# Side-chain chemistry at a nanobody interface with shikimate kinase

A binder to this site on shikimate kinase from Gemmatimonadota faces a mixed surface, where exposed hydrophobic side chains lie among acidic and basic ones. Covering the nonpolar groups releases water, but covering their charged neighbors carries a desolvation cost.

Target sequence: MGGVPCSGKLGRIRRRVTGERVSGPTGSPIVLVGLMAAGKTTVGRILAAGCGLPFIDLDHEIELESGMSATELFACKGESAFRDLEASVSLDLAPRSDVVVAVGGGWMDNSTARQAWPEARIVWLAVSPAVAALRIGSQTASRPLLEGVDAQPVLERLLALRLPAYAEAAYTVDTDLLGAEKTAAEIARLLGLRFSS

Starting nanobody (VHH): EVQLLESGGGLVQPGGSLRLSCAASGRLSNPDLMAWFRQAPGKERELVSEINIHGNKSYADSVKGRFTISRDNSKNTLYLQMNSLKPEDTAVYYCNAVTRLGNVLFEYWGQGTLVTVSS

Predicted complex (target, then binder):
């Protein structure tokens, strides 16, 4: 019986810090949180581009740092290793000023990671489990536990778990009916940012 | 490798009690959700009770007040205390765990333990 090789290389982190810091409180990133398939990465890219800000996908940074996908990291080093990297990458990004960051669904429950950005402007991209399940559908590469699995019941359980944390977000945008462009524009409006598409 | 190993099932008379255990092994050290499901003959599998990483619990209406879910994080073990058992509680009971790392969902099931409630 073969196993997954656990010889992944350590990744590298390359960061671009753009623009000047805004006067007043610095290190105040815009953090997009929410259930999987809420559109955090797509909306985040559009928001960042429209506001002239850099965009960071935290899960991607974790993969670069570890040299492994989340699946490989879990299989090789376990759940706690992922949470530790999530925290350390968040701390590495803490000196950055205005930036748009998309974070994984469990980031709000990682207290060490959250403490890296105590002044973060947290925006919850709310999606119903039914809509999230449809969006997860046959888009691309299979996810090990979602292929052939009815995702909606699991997403309902996950939302119930995460709801108290997501509700702590200062801002909420319901994404069930909005496209990514309109969602990004609404976020910019809520945060008082200039936004051009 | 992740395993969920149930124990504690058996035959019990109506009104009796059983305590189920589920030991999680492998790389699953602190899952977001752990749960007990059950499947009676000829019926669909149903959620009985779940406990999240914060200790919040929920119960199916049919078991409220009779069943208690708990979790021992130091032993990575999930429990279900079942009191005042009824014939309709007869089922195979399955341990379930869910964790989410980044955008990847991991869900695991045990092989089940049989609970039979009959006189």
């Amino acid at each position: 019986m073969g196993g997954v090789p656990c010889s992944g290389k350590l990744g590298r982190i390359r960061r671009r810090v753009t623009g000047e810091r805004v006067s007043g409180p610095t290190g105040s990133p815009i953090v997009l949180v929410g259930l999987m398939a809420a559109g955090k990465t797509t909306v985040g890219r559009i928001l960042a581009a429209g506001c002239g800000l850099p965009f960071i996908d935290l899960d991607h940074e974790i993969e670069l740092e570890s040299g492994m996908s989340a699946t490989e990291l879990f299989a090789c080093k376990g759940e706690s290793a992922f949470r530790d990297l999530e925290a350390s990458v968040s701390l590495d990004l803490a000196p950055r000023s205005d930036v748009v960051v998309a974070v994984g669904g469990g980031w709000m429950d990682n207290s060490t990671a959250r403490q890296a950005w105590p002044e973060a402007r947290i925006v919850w991209l709310a999606v119903s489990p039914a809509v999230a399940a449809l969006r997860i559908g046959s888009q691309t590469a299979s996810r090990p536990l979602l292929e052939g699995v009815d995702a909606q019941p699991v997403l309902e359980r996950l939302l119930a778990l995460r709801l108290p944390a997501y509700a702590e977000a200062a801002y909420t945008v319901d994404t069930d009916l909005l496209g990514a462009e309109k969602t990004a524009a609404e976020i910019a409006r809520l945060l008082g940012l200039r936004f051009s598409s | 490798e992740v395993q969920l190993l149930e124990s504690g099932g058996g035959l019990v008379q109506p009104g009796g009690s059983l305590r189920l255990s589920c030991a999680a092994s492998g790389r699953l050290s602190n899952p977001d959700l752990m749960a007990w499901f059950r499947q009676a003959p000829g019926k669909e599998r149903e959620l009985v009770s779940e406990i999240n990483i914060h200790g919040n619990k929920s119960y199916a209406d049919s078991v409220k007040g009779r069943f208690t879910i708990s979790r021992d994080n130091s032993k990575n073990t999930l429990y279900l205390q079942m009191n005042s058992l009824k014939p309709e509680d007869t089922a195979v009971y399955y341990c379930n765990a869910v964790t989410r790392l980044g955008n990847v969902l991991f869900e695991y099931w045990g092989q089940g333990t049989l609970v039979t409630v009959s006189s």

Residues are numbered sequentially along each chain, not by an antibody convention. All structures and binding effects here are computed, and none has been checked by experiment.

In the starting model, the nanobody's CDR1 loop lies along target residues Phe74 to Glu79, CDR2 reaches target Asp109, Arg157 and Leu161, and CDR3 spans both regions. Each variant is made from, and compared with, the working design, meaning the best design so far.

## 1. L105I

The CDR3 mutation L105I is predicted to stabilize the complex. The original leucine rests against target Leu146 and Val154, whereas isoleucine keeps Val154 and exchanges Leu146 for Met36 and Leu158. The two side chains are isomers, so the gain probably comes from shape, with branching nearer the backbone suiting this hydrophobic patch. L105I enters the working design.

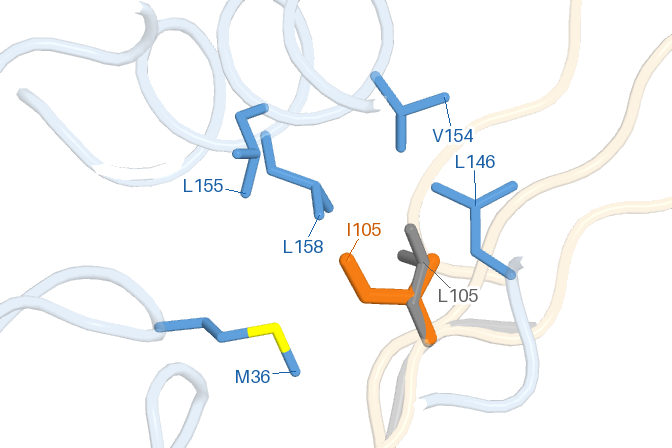
L105I is shown with the old side chain in gray, the new one in orange, and target Met36, Leu146, Val154, Leu155 and Leu158 in blue. These views use one predicted model apiece and draw its polar contacts as dashes; the description keeps to bonds found in a majority of the models.

## 2. R27N

R27N, in CDR1, leaves predicted affinity about the same. Arginine hydrogen-bonds to the target backbone at Ala75 and Cys76 and lies against Cys76 and Gly78; asparagine retains only the Ala75 bond. Some contacts elsewhere also lapse, including a salt bridge from binder Asp32 to target Arg83. Arginine's length and charge appear dispensable, but with nothing gained, the working design keeps it.

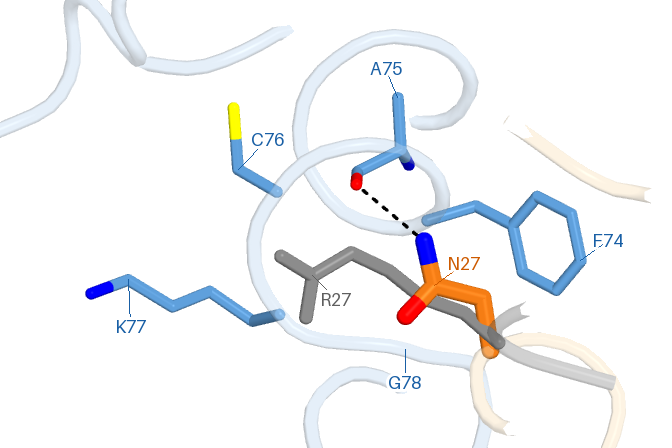
R27N is shown beside target residues Phe74 to Gly78.

## 3. E50R

The calculation strongly disfavors E50R in CDR2. Binder Glu50 forms a salt bridge with target Arg157, and after the charge reversal the nanobody cannot be placed reliably on the target. The likely cause is that an attractive pair becomes a repulsive one. Glutamate stays.

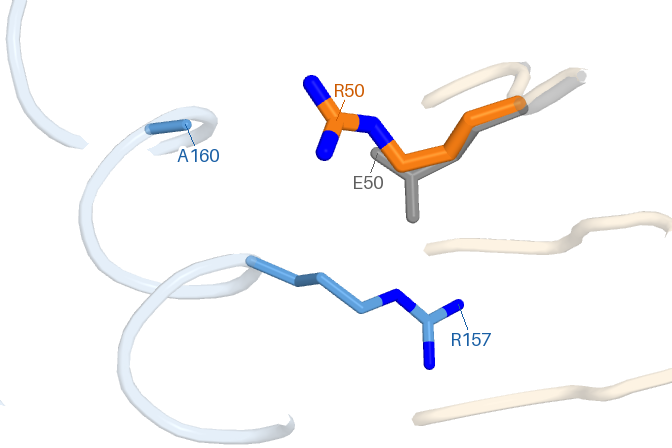
E50R, laid onto the earlier design's pose, is shown with target Arg157 and Ala160.

## 4. N96Q

With N96Q at the base of CDR3, the nanobody is predicted to bind much more weakly. Glutamine hydrogen-bonds to target Arg157 just as asparagine does. However, binder Glu107 loses its salt bridge to that arginine, and binder His54 loses contact with target Asp109. The extra methylene may disturb the arrangement around the arginine even while preserving the local bond. The mutation is dropped.

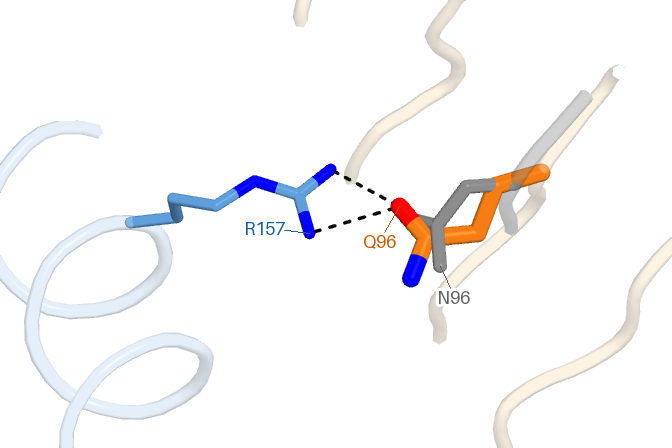
N96Q is shown next to target Arg157.

## 5. V98Y

V98Y, in CDR3, makes the nanobody far less likely to bind, by the model. Valine sits against target Leu158, while the tyrosine variant yields no dependable binding geometry. A phenolic ring is plausibly too large for a space that suits a compact aliphatic group, and the working design retains valine.

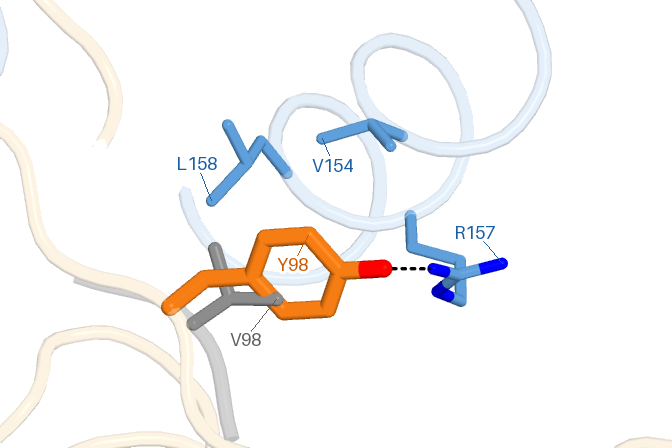
V98Y is shown with target Val154, Arg157 and Leu158.

## 6. R27K

The CDR1 mutation R27K is essentially neutral in the calculation. Lysine gives up arginine's contacts with target Cys76, touches target Phe74, Ala75 and Gly78, and keeps the hydrogen bond to the Ala75 backbone. Arginine, asparagine and lysine all make this bond, which suggests that it matters more than the surrounding packing. The working design is unchanged.

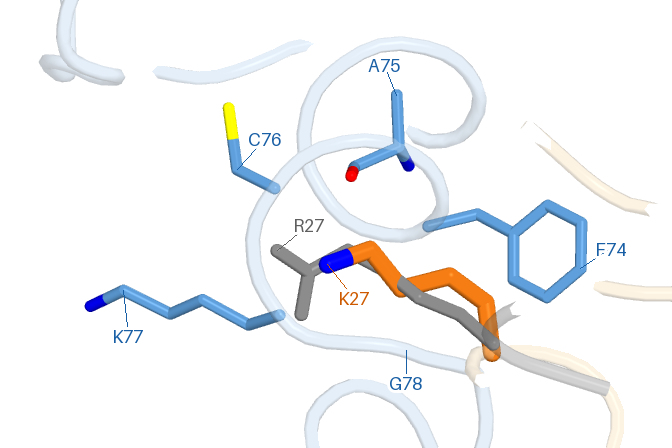
R27K is shown alongside target residues Phe74 to Gly78.

## 7. N30I

Predicted affinity is far lower with N30I in CDR1. Binder Asn30 hydrogen-bonds to target Glu79 through its backbone, which isoleucine could in principle also do, yet the variant has no trustworthy modeled position. The contacts do not explain this, although a branched, nonpolar residue might alter the loop's conformation. Asparagine is kept.

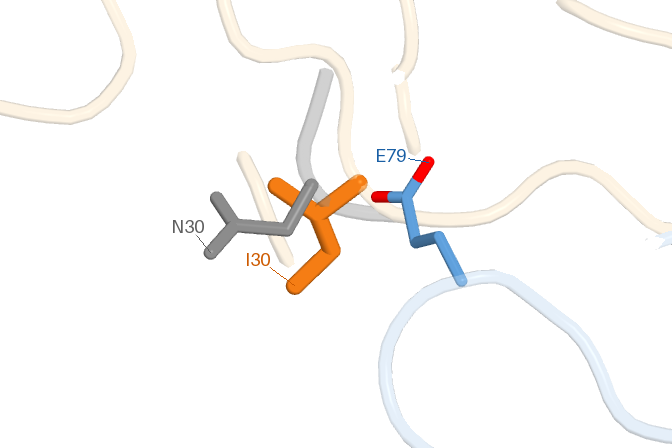
N30I, superimposed on the earlier design's pose, is shown with target Glu79.

## 8. Y108D

Y108D, at the end of CDR3, is predicted to destabilize the complex severely. Tyrosine lies against target Phe74, and with aspartate the model finds no convincing arrangement of the two proteins. A carboxylate beside an aromatic ring may lose hydration without gaining a polar partner. The variant is set aside.

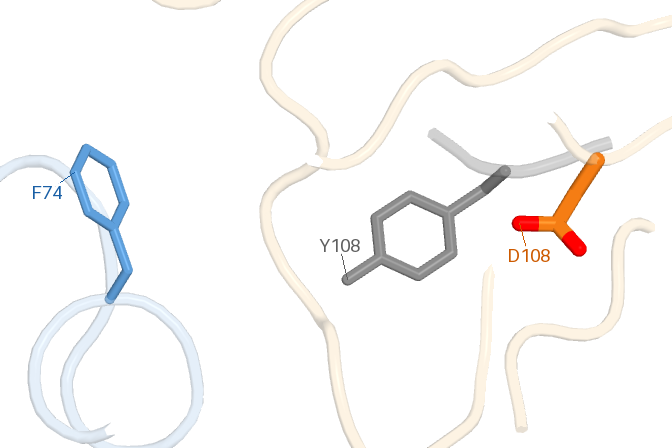
Y108D is shown beside target Phe74.

## 9. L101Y

L101Y in CDR3 is heavily disfavored by the calculation. Leucine nestles among target Phe74, Glu79 and Phe82, but the tyrosine variant's placement is too uncertain to assign contacts. Despite its aromatic walls, this recess probably cannot accommodate a longer, rigid side chain with a polar tip. Leucine remains.

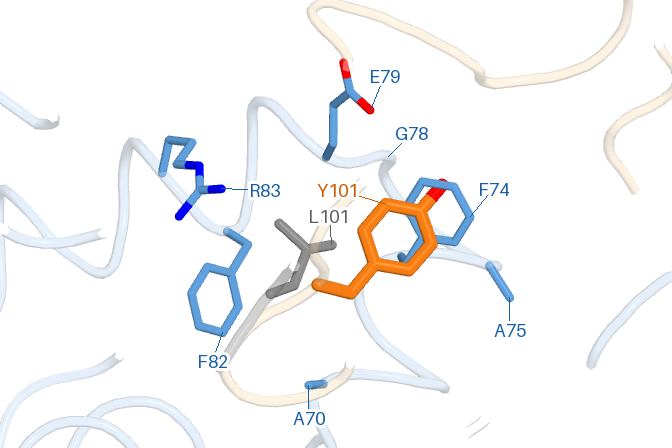
L101Y, laid onto the earlier design's pose, is shown among target residues including Phe74, Glu79, Phe82 and Arg83.

## 10. R27Y

The CDR1 variant R27Y is predicted to bind far more weakly. Tyrosine still touches target Cys76 and Gly78 but makes none of arginine's hydrogen bonds to the target backbone. Binder Val2, Ser29 and Asp32 also lose their respective contacts with target Phe74, Glu79 and Arg83, and binder Asp32 ends up near the like-charged target Glu79.

Both tolerated replacements keep the bond to target Ala75, so its loss, together with the ring's bulk, may displace the loop. The mutation is not adopted.

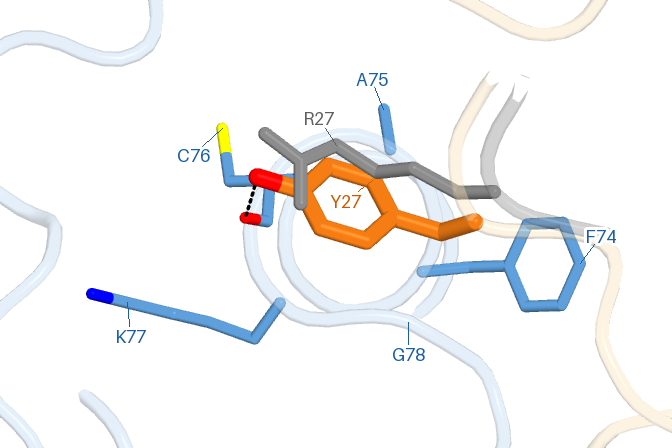
R27Y is shown with target residues Phe74 to Gly78.

## 11. N96W

By the model, the CDR3 variant N96W is much less likely to bind. Asparagine's hydrogen bond to target Arg157 gives way to a complex too uncertain to interpret. Taken with the glutamine result, this suggests a position with little room for anything larger than asparagine, which is retained.

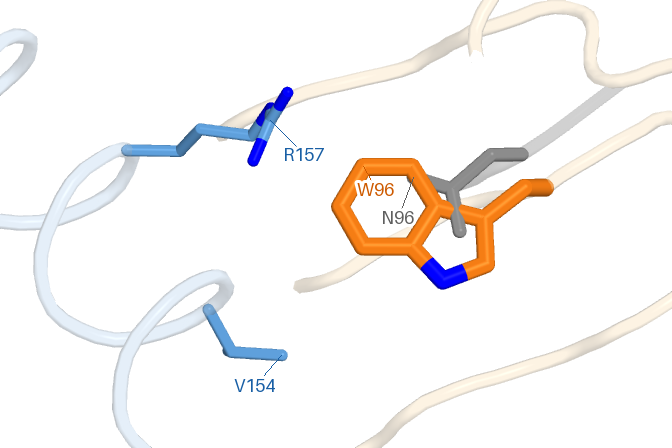
N96W is shown near target Val154 and Arg157.

## 12. Y108L

Predicted affinity is higher with Y108L in CDR3. Tyrosine's contact with target Phe74 disappears, and leucine makes no persistent contact with the target, so direct interactions do not account for the gain. The aromatic contact appears unnecessary, implying that Y108D suffers from introducing aspartate more than from removing the ring. The working design now carries L105I+Y108L.

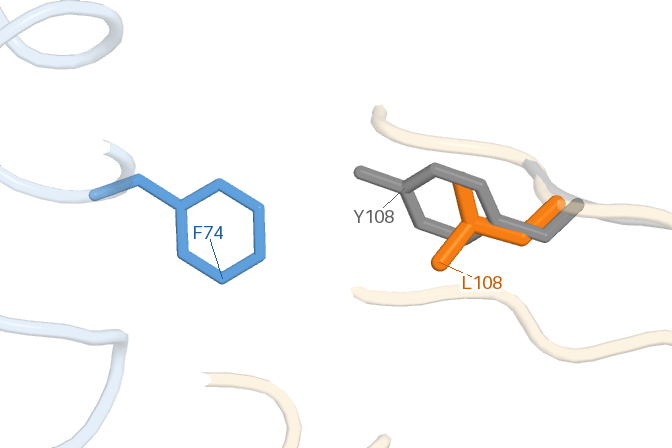
Y108L is shown next to target Phe74.

## 13. R100E

The calculation strongly favors R100E in CDR3. Arginine lies against target Gly105 and Arg162, placing positive charges close together. Glutamate instead forms a salt bridge with target Arg162, touches Gly105 and Leu158, and hydrogen-bonds through its backbone to Arg83. Elsewhere, binder His54 gains a hydrogen bond to target Asp109 and binder Thr99 settles against target Glu79, while binder Arg27 loses contact with target Lys77.

Turning repulsion into attraction is the most plausible source of the improvement. R100E joins the working design.

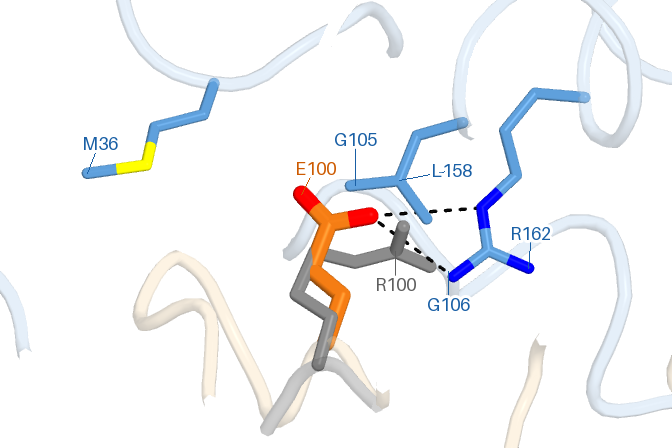
R100E is shown with target Met36, Gly105, Gly106, Leu158 and Arg162.

## 14. P31H

P31H, in CDR1, is predicted to destabilize the complex. Both proline and histidine only graze target Glu79, and the differences appear elsewhere. Binder Val2 leaves target Phe74, binder Arg27 loses its hydrogen bond and packing with target Ala75, and binder Asp32 approaches the acidic target Glu79. Proline's constrained backbone may hold the loop in register, and it is kept.

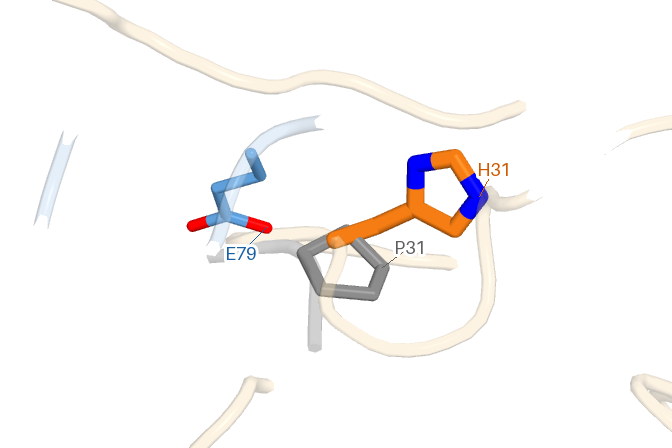
P31H is shown beside target Glu79.

## 15. I105V

I105V in CDR3 makes no appreciable difference to predicted affinity. In the working design, isoleucine contacts target Met36, Leu146 and Leu158; the shorter valine keeps Met36 and Leu158. Unlike leucine, both residues branch at the beta carbon, consistent with shape mattering more than reach. Isoleucine stays.

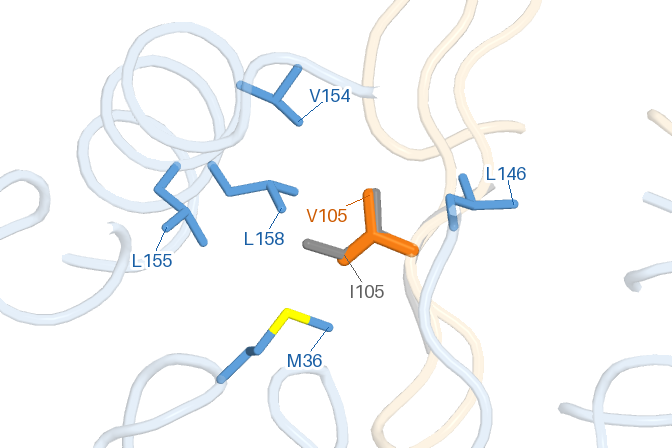
I105V is shown with target Met36, Leu146, Val154, Leu155 and Leu158.

## The resulting design and the preferences of the site

The best design overall is R100E+L105I+Y108L, which is predicted to bind far more tightly than the starting nanobody.

Final sequence: EVQLLESGGGLVQPGGSLRLSCAASGRLSNPDLMAWFRQAPGKERELVSEINIHGNKSYADSVKGRFTISRDNSKNTLYLQMNSLKPEDTAVYYCNAVTELGNVIFELWGQGTLVTVSS

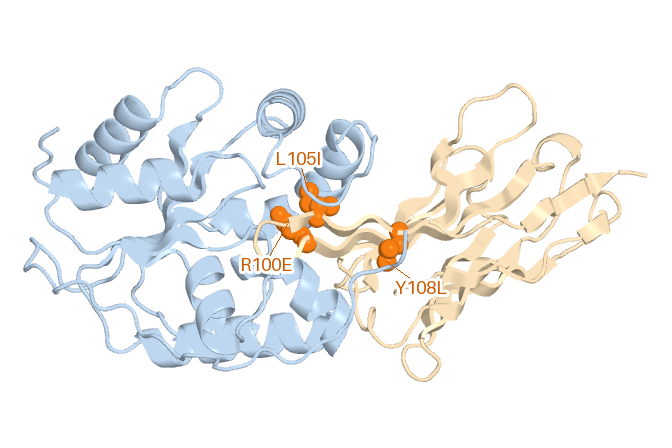
The whole final complex is shown with the target in pale blue, the binder in pale orange, and the side chains changed by R100E+L105I+Y108L as orange spheres.

The predictions favor acidic partners for the target's arginines. Binder Glu50 and Glu107 pair with target Arg157, supported by a hydrogen bond from the short binder Asn96. Binder Glu100 and Asp32 pair with target Arg162, and that aspartate also reaches target Arg83.

At the hydrophobic patches, the calculation prefers aliphatic binder residues of modest size: valine at 98, leucine at 101, and isoleucine or valine at 105. Binder Val2, Leu28 and Phe106 help cover target Phe74, although no variant tests them. Leucine is the preferred residue of those tried at binder position 108, even without a lasting contact.

In CDR1, the models favor keeping Asn30 and Pro31, with arginine, lysine or asparagine at 27 to donate a hydrogen bond to the backbone of target Ala75. They argue against arginine at binder positions 50 and 100, aspartate at 108, larger side chains at 96, and tyrosine at 27, 98 or 101.